# A minibinder on the β-sheet of LolB

The binder covered a stretch of β-sheet and nearby loops on LolB, an outer-membrane lipoprotein of Pseudomonadota. This surface mixed small and aliphatic residues with charged ones, notably arginines. The 76-residue minibinder faced it with its second and third helices and the loop after the third.

Target sequence: MRRRAMLAALGLPWLGLVACATRAPLAPPAEGATQSWSGRLGLVIASDPPQQFHAGFELTGDAQSGELRLSSPLGSILAELKWRPDEALLVQDGQTHAFPSVDALSAAVTGTAVPLQALFAWLRGVPEEVPGWQADLSGLSDGRLLARRLSPLPGAELRVILDPA

Starting binder sequence: SEDERLRALLERILAAVRDPGFTEKDNDKAFDAMEEAFKSASPKNQEKIIQVYRALLFHWDDKEKIAEVIERVLAQ

All structures and outcomes here came from computational prediction, and no affinity was measured. Each mutant was made from the best design so far and compared with it.

## The loop after helix 3

The first substitution was Trp60→Ser. The binder's tryptophan had rested against target Arg144, Leu145, Arg159, Val160 and Ile161. The mutation severely compromised predicted affinity for the target. The mutant could not be placed reliably on LolB, so its contacts were unknown. Serine was probably far too small to replace an indole that spanned neighbouring strands.

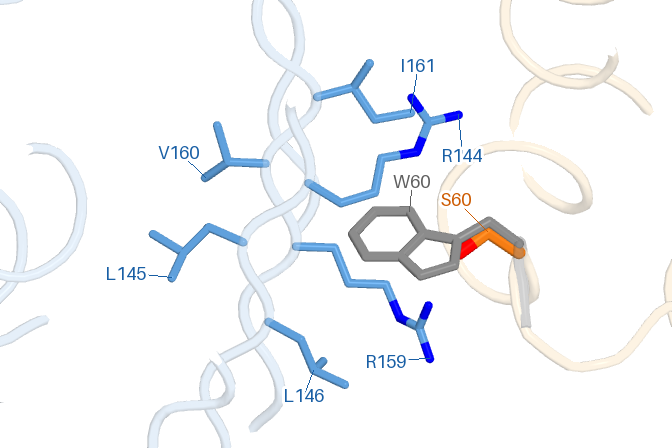
Trp60→Ser laid onto the earlier pose, with the old side chain in gray, the new one in orange and target residues, including Arg144, Arg159 and Ile161, in blue. In every panel, a dashed line is a polar contact in that particular model; the text goes by what most predictions agree on, which may be fewer bonds.

Asp61→Trp replaced the binder's salt-bridge partner for target Arg159. Against the best design so far, this mutant was predicted to bind much more weakly. No trustworthy model of the complex emerged. Losing the charge pair, adding a bulky ring to the loop, or both could have been responsible.

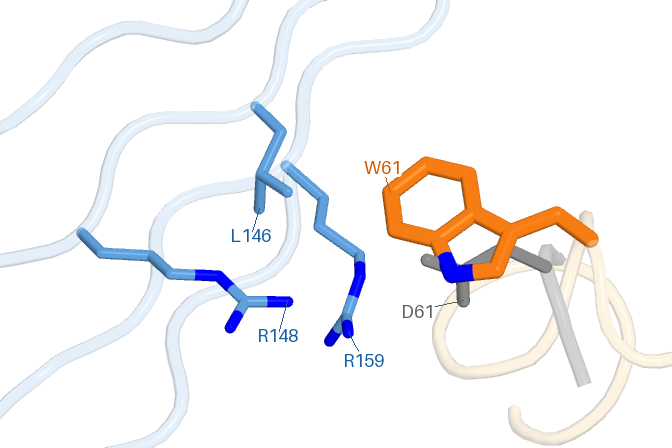
Asp61→Trp beside target Leu146, Arg148 and Arg159.

## Helices 2 and 3 and the adjoining loop

Met34→Leu changed a helix 2 residue that had no persistent contact with LolB. The substitution appeared favorable to predicted binding and was carried forward. Leucine made no lasting contact either, so the interface did not explain the gain. An effect on the binder's own packing was one possibility.

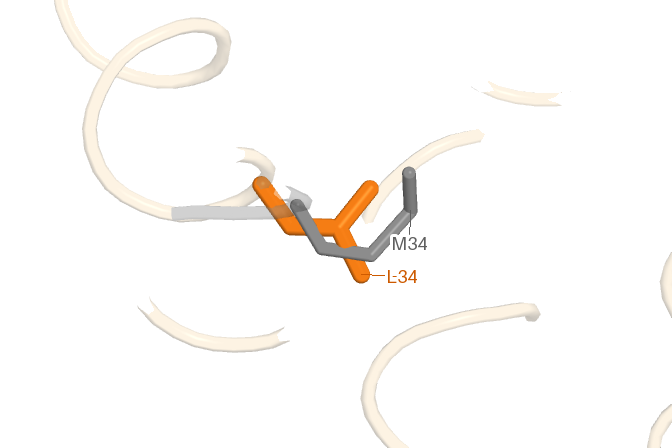
Met34→Leu, with no target residue near enough to be drawn.

In helix 3, Phe58→Ile replaced a ring that lay over target Gly42, Leu43, Val44 and Gln52, at a position that also made a backbone hydrogen bond to Arg159. The mutation sharply reduced computed affinity. Isoleucine kept that bond and still reached Val44 and Gln52, but not Gly42 or Leu43, while binder Arg54 shifted its packing from target His54 to Gln52. A β-branched side chain may have sat poorly in this helix and disturbed its neighbours, so the lost ring contacts were not necessarily the cause.

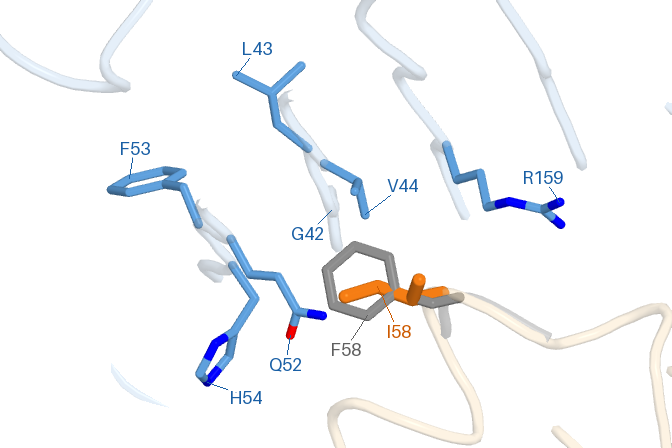
Phe58→Ile with target Gly42, Leu43, Val44, Gln52 and Arg159.

Glu24→Asn altered a helix 2 residue that touched target Asp142 and Arg144, with its negative charge close to that of Asp142. Compared with the best design so far, the mutant was modelled to bind more tightly, and Asn24 was kept alongside Leu34. Asparagine retained both neighbours and formed a hydrogen bond to Asp142. The likeliest benefit was relief of the repulsion between the carboxylates.

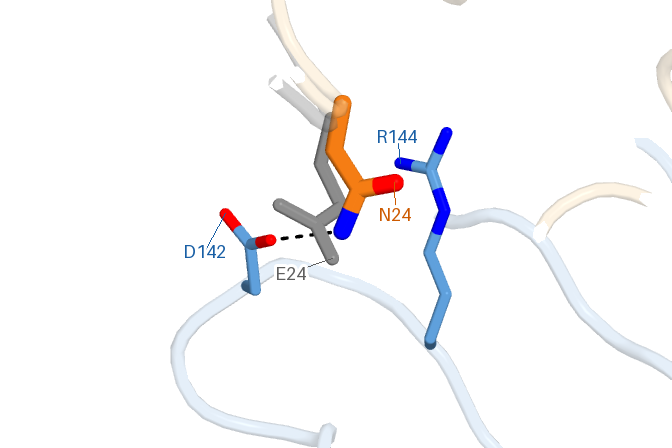
Glu24→Asn next to target Asp142 and Arg144.

Phe58→Tyr and Trp60→Gln were made together. The phenylalanine had covered target Gly42 to Val44 and Gln52, and the tryptophan the patch around Arg144 and Ile161. The pair seemed highly unfavorable to modelled binding. Tyr58 gave up target Leu43 and hydrogen-bonded to the backbone of Phe53, while Gln60 bonded to target Arg144 and otherwise touched only Ile161. Binder Asn27 lost its hydrogen bond to Arg144, and binder Tyr53 gained one to target Arg40. The new polar contacts probably could not replace the indole's broad surface, although the effects of the two substitutions were not separable.

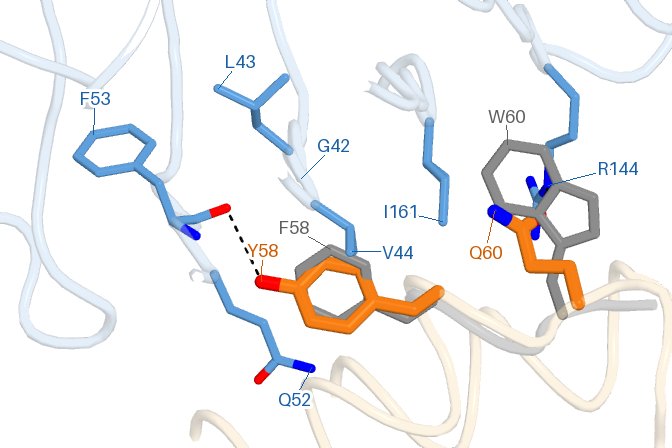
Phe58→Tyr and Trp60→Gln with target Gly42, Gln52, Phe53, Arg144 and Ile161.

Asp28→Trp exchanged a helix 2 residue that formed a salt bridge with target Arg144. The mutation compromised predicted affinity. The tryptophan lay against target Asp163 and Pro164 instead. Binder Asn24 traded its hydrogen bond to target Asp142 for one to the backbone of Leu162, and both it and binder Asn27 lost contacts with Arg144. The aspartate had probably helped organize the polar network around that arginine.

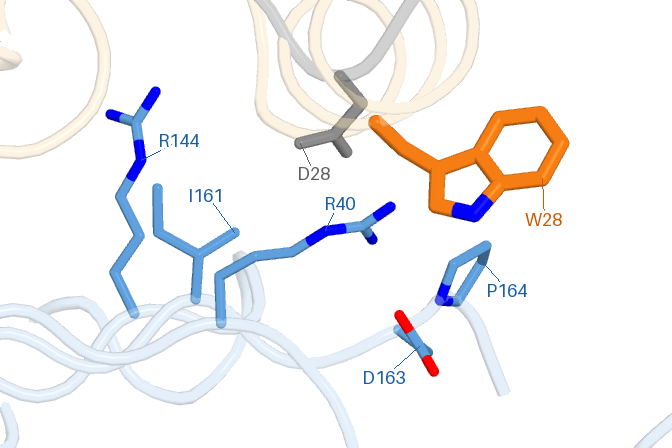
Asp28→Trp with target Arg144, Asp163 and Pro164.

The next mutant combined Asn27→His with Arg54→Pro. Binder Asn27 had hydrogen-bonded to target Arg144, and binder Arg54 to target Gln52 and His54. The mutant and the best design so far were predicted to bind about equally, and neither substitution was kept. His27 preserved the bond to Arg144, whereas Pro54 only grazed target His54, which now met binder Leu57 and Phe58. The arginine's hydrogen bonds thus looked dispensable, though proline usually strains a helix and opposing effects might have cancelled.

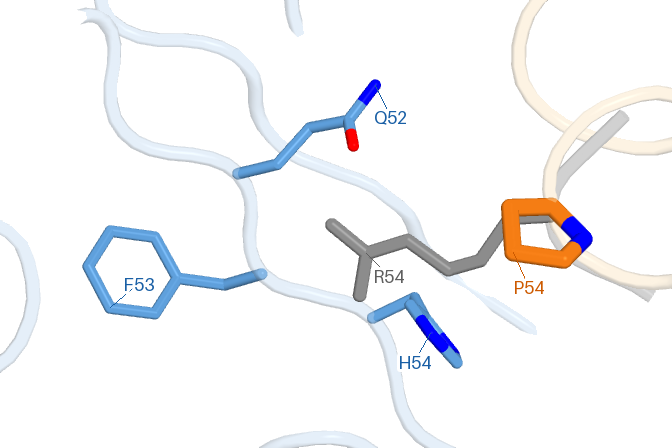
Arg54→Pro opposite target Gln52, Phe53 and His54.

Trp60→Tyr put a different aromatic ring in place of the indole that spanned target Arg144, Leu145 and Arg159 to Ile161. In the best design so far, it appeared unfavorable to computed binding. Tyrosine stayed against Arg144, Arg159 and Ile161 and added a hydrogen bond to Arg159, but no longer reached Leu145 or Val160. The penalty was smaller than with serine, suggesting that this site rewarded the area of the ring.

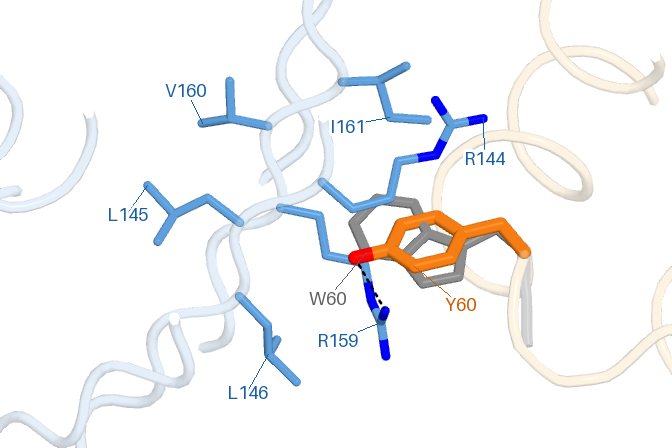
Trp60→Tyr among target Arg144, Leu145, Arg159, Val160 and Ile161.

## The centre and rim of the interface

Phe31→Met was paired with Arg54→Leu. Binder Phe31 had leaned on target Arg40 and Ile161, while Arg54 had touched and hydrogen-bonded to target Gln52 and His54. The double mutation boosted predicted affinity, and both substitutions were carried forward. Met31 kept the phenylalanine's partners, and Leu54 rested against target His54 without hydrogen bonds. Binder Asn27 lost its bond to target Arg144, and binder Tyr53 its contact with His54. A flexible methionine or a helix-friendly, uncharged leucine may have fitted better, but neither could be credited alone.

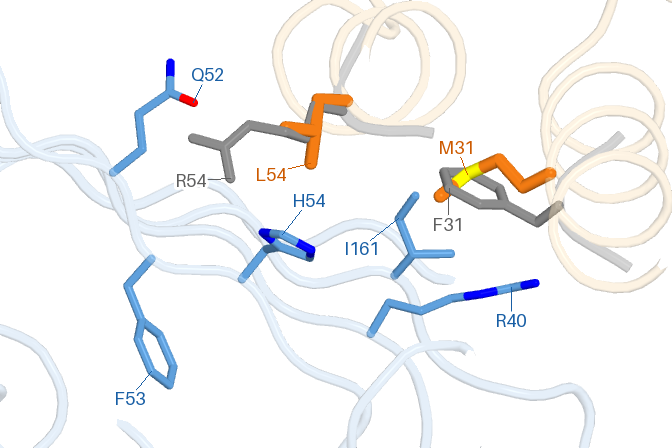
Phe31→Met and Arg54→Leu with target Arg40, Gln52, His54 and Ile161.

Asn24→Trp replaced the binder residue that touched target Asp142 and Arg144 and hydrogen-bonded to both. Set against the best design so far, the mutant was expected to bind about the same, so Asn24 stayed. Tryptophan lost the bond to Asp142, kept the other contacts and also reached target Gly139. This tolerance suggested that avoiding a negative charge here mattered more than size or a particular hydrogen bond.

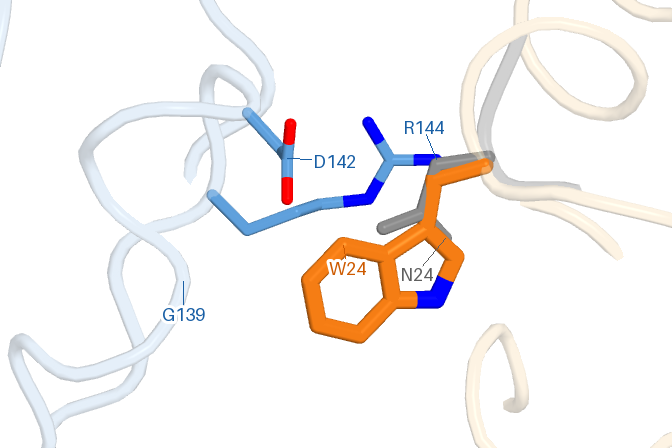
Asn24→Trp near target Gly139, Asp142 and Arg144.

Leu57→Ser changed a helix 3 residue seated against target Leu41, Gly42 and Ile161. It seemed strongly unfavorable to predicted binding. Serine made only glancing contact with target Arg159 and Ile161, while binder Phe58 picked up target His54. Because glycine has no side chain, Gly42 probably left a hollow in the sheet that leucine filled and a small polar residue could not.

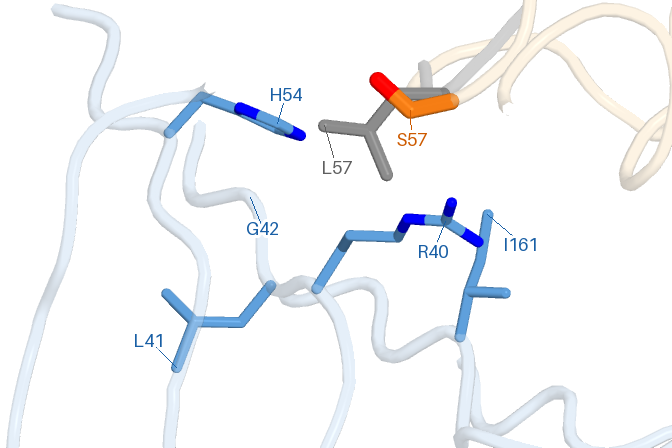
Leu57→Ser over target Leu41, Gly42 and Ile161.

Ile70→Val shortened a helix 4 side chain that had no regular contact with the target. The mutation left computed affinity essentially unchanged and was not retained. Valine also stayed clear of LolB, and the binder's fold presumably accommodated the slightly smaller residue.

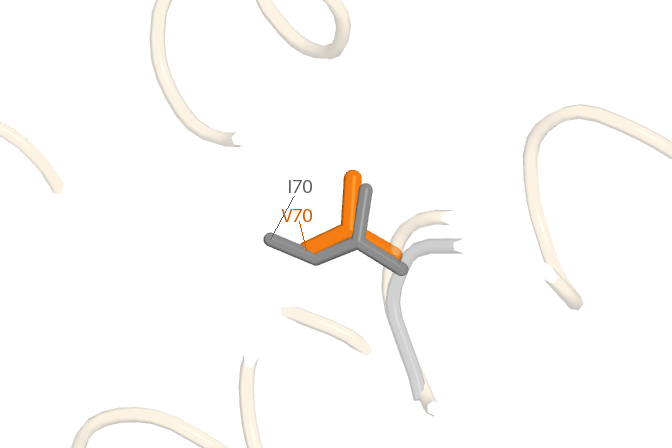
Ile70→Val, with no target residue within drawing range.

Glu35→Tyr and Asp61→Gln together replaced binder residues that formed salt bridges with target Arg40 and Arg159, respectively. Relative to the best design so far, the mutant was modelled to bind far more weakly. Tyr35 lay against target Pro73, and Gln61 merely brushed target Leu146 and Arg159. Neutral side chains were probably poor replacements for the charge pairs, although each substitution's share of the loss was unknown.

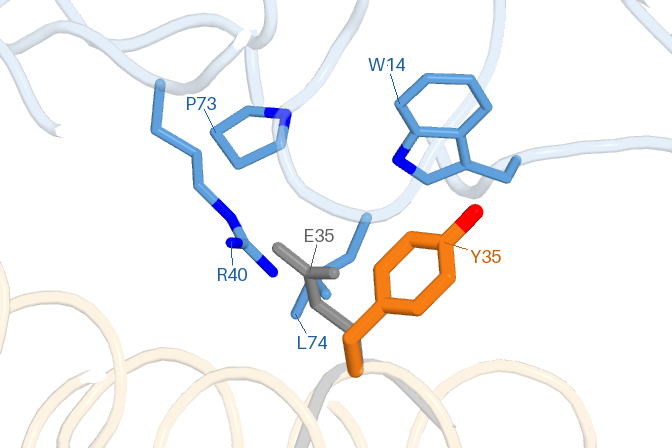
Glu35→Tyr near target Arg40, Pro73 and Leu74, with the old binder laid onto the new pose.

## The face of helix 3

Tyr53→Gln altered a binder residue that by then only skimmed target Arg40. The substitution appeared very unfavorable to predicted binding. No dependable bound arrangement was found, and the tyrosine's sparse contacts did not explain so large an effect. Its ring may have supported the binder's own helices.

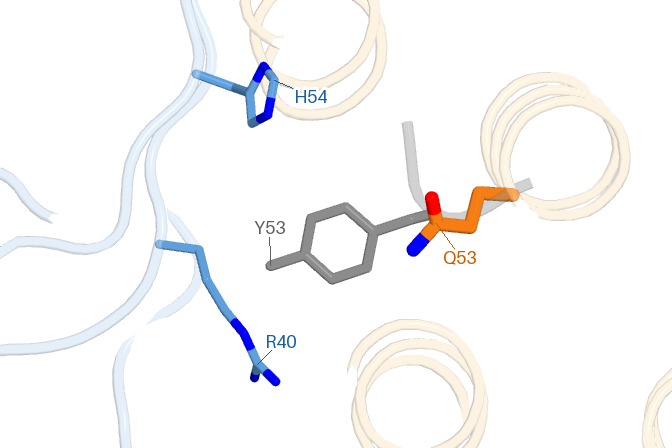
Tyr53→Gln laid onto the earlier pose, with target Arg40 and His54.

Leu57→Tyr returned to the binder leucine that sat on target Leu41, Gly42 and Ile161. The mutation greatly lowered modelled affinity. Yet tyrosine kept those partners, added target Arg40, His54 and Arg159, and hydrogen-bonded to the backbones of Arg40, Gly42 and Arg159. Elsewhere, binder Tyr53 engaged target His54, and binder Asn24 lost its backbone hydrogen bond to target Arg144. The added contacts did not account for the result, but a large ring with a buried hydroxyl may have strained a site suited to leucine.

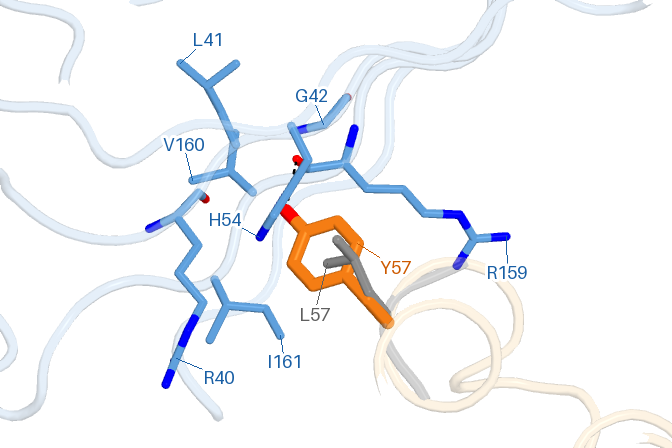
Leu57→Tyr with target Arg40, Gly42, His54, Arg159 and Ile161, the old binder laid onto the new pose.

Phe58→Asn put a small amide in place of the binder ring covering target Gly42, Leu43, Val44 and Gln52. This mutant and the best design so far were predicted to bind about equally, and Phe58 remained. Asparagine gave up the ring's packing but kept the backbone bond to target Arg159 and hydrogen-bonded to Gln52, which binder Leu54 now touched too. These gains may have offset the loss, in a way that isoleucine's nonpolar side chain could not.

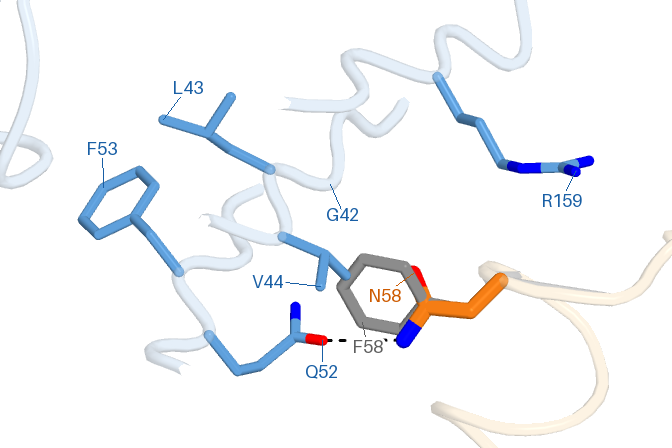
Phe58→Asn with target Gly42, Val44, Gln52 and Arg159.

## The interface as a whole

The best design overall carried Glu24→Asn, Phe31→Met, Met34→Leu and Arg54→Leu. It was predicted to bind far better than the starting design, and its interface was modelled with confidence.

Final binder sequence: SEDERLRALLERILAAVRDPGFTNKDNDKAMDALEEAFKSASPKNQEKIIQVYLALLFHWDDKEKIAEVIERVLAQ

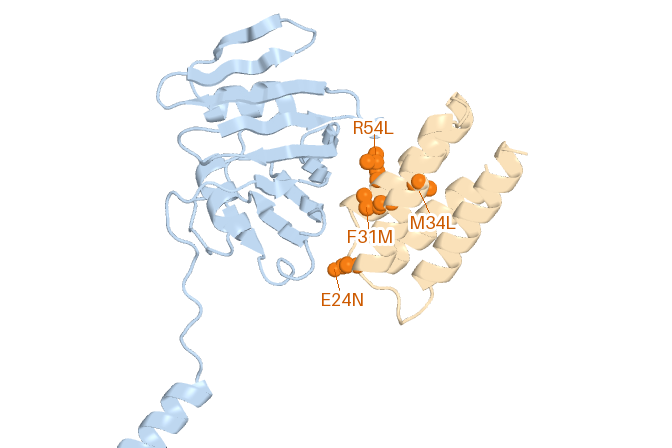
The final complex, with LolB in pale blue, the binder in pale orange and the side chains that differ from the start as orange spheres.

The predictions favored a binder anchored by Trp60, spread between target Arg144 and Ile161, and by Leu57, fitted over target Gly42. Smaller residues at position 60 fared worse, as did both serine and tyrosine at 57. Around these anchors they favored acidic side chains facing the target's arginines: Asp28 for Arg144, Asp32 and Glu35 for Arg40, and Asp61 for Arg159. Of these, Asp32 was never varied and Glu35 was changed only in a pair.

Binder position 24, beside target Asp142, was better left neutral. Position 58 accepted phenylalanine or asparagine, Met31 and Leu54 were favored as a pair, and Leu34 and Tyr53 were preferred despite little or no target contact. The predictions argued against isoleucine at 58, against trading salt bridges for aromatic bulk, and against giving up well-fitted nonpolar packing at 57 or 60 for extra hydrogen bonds.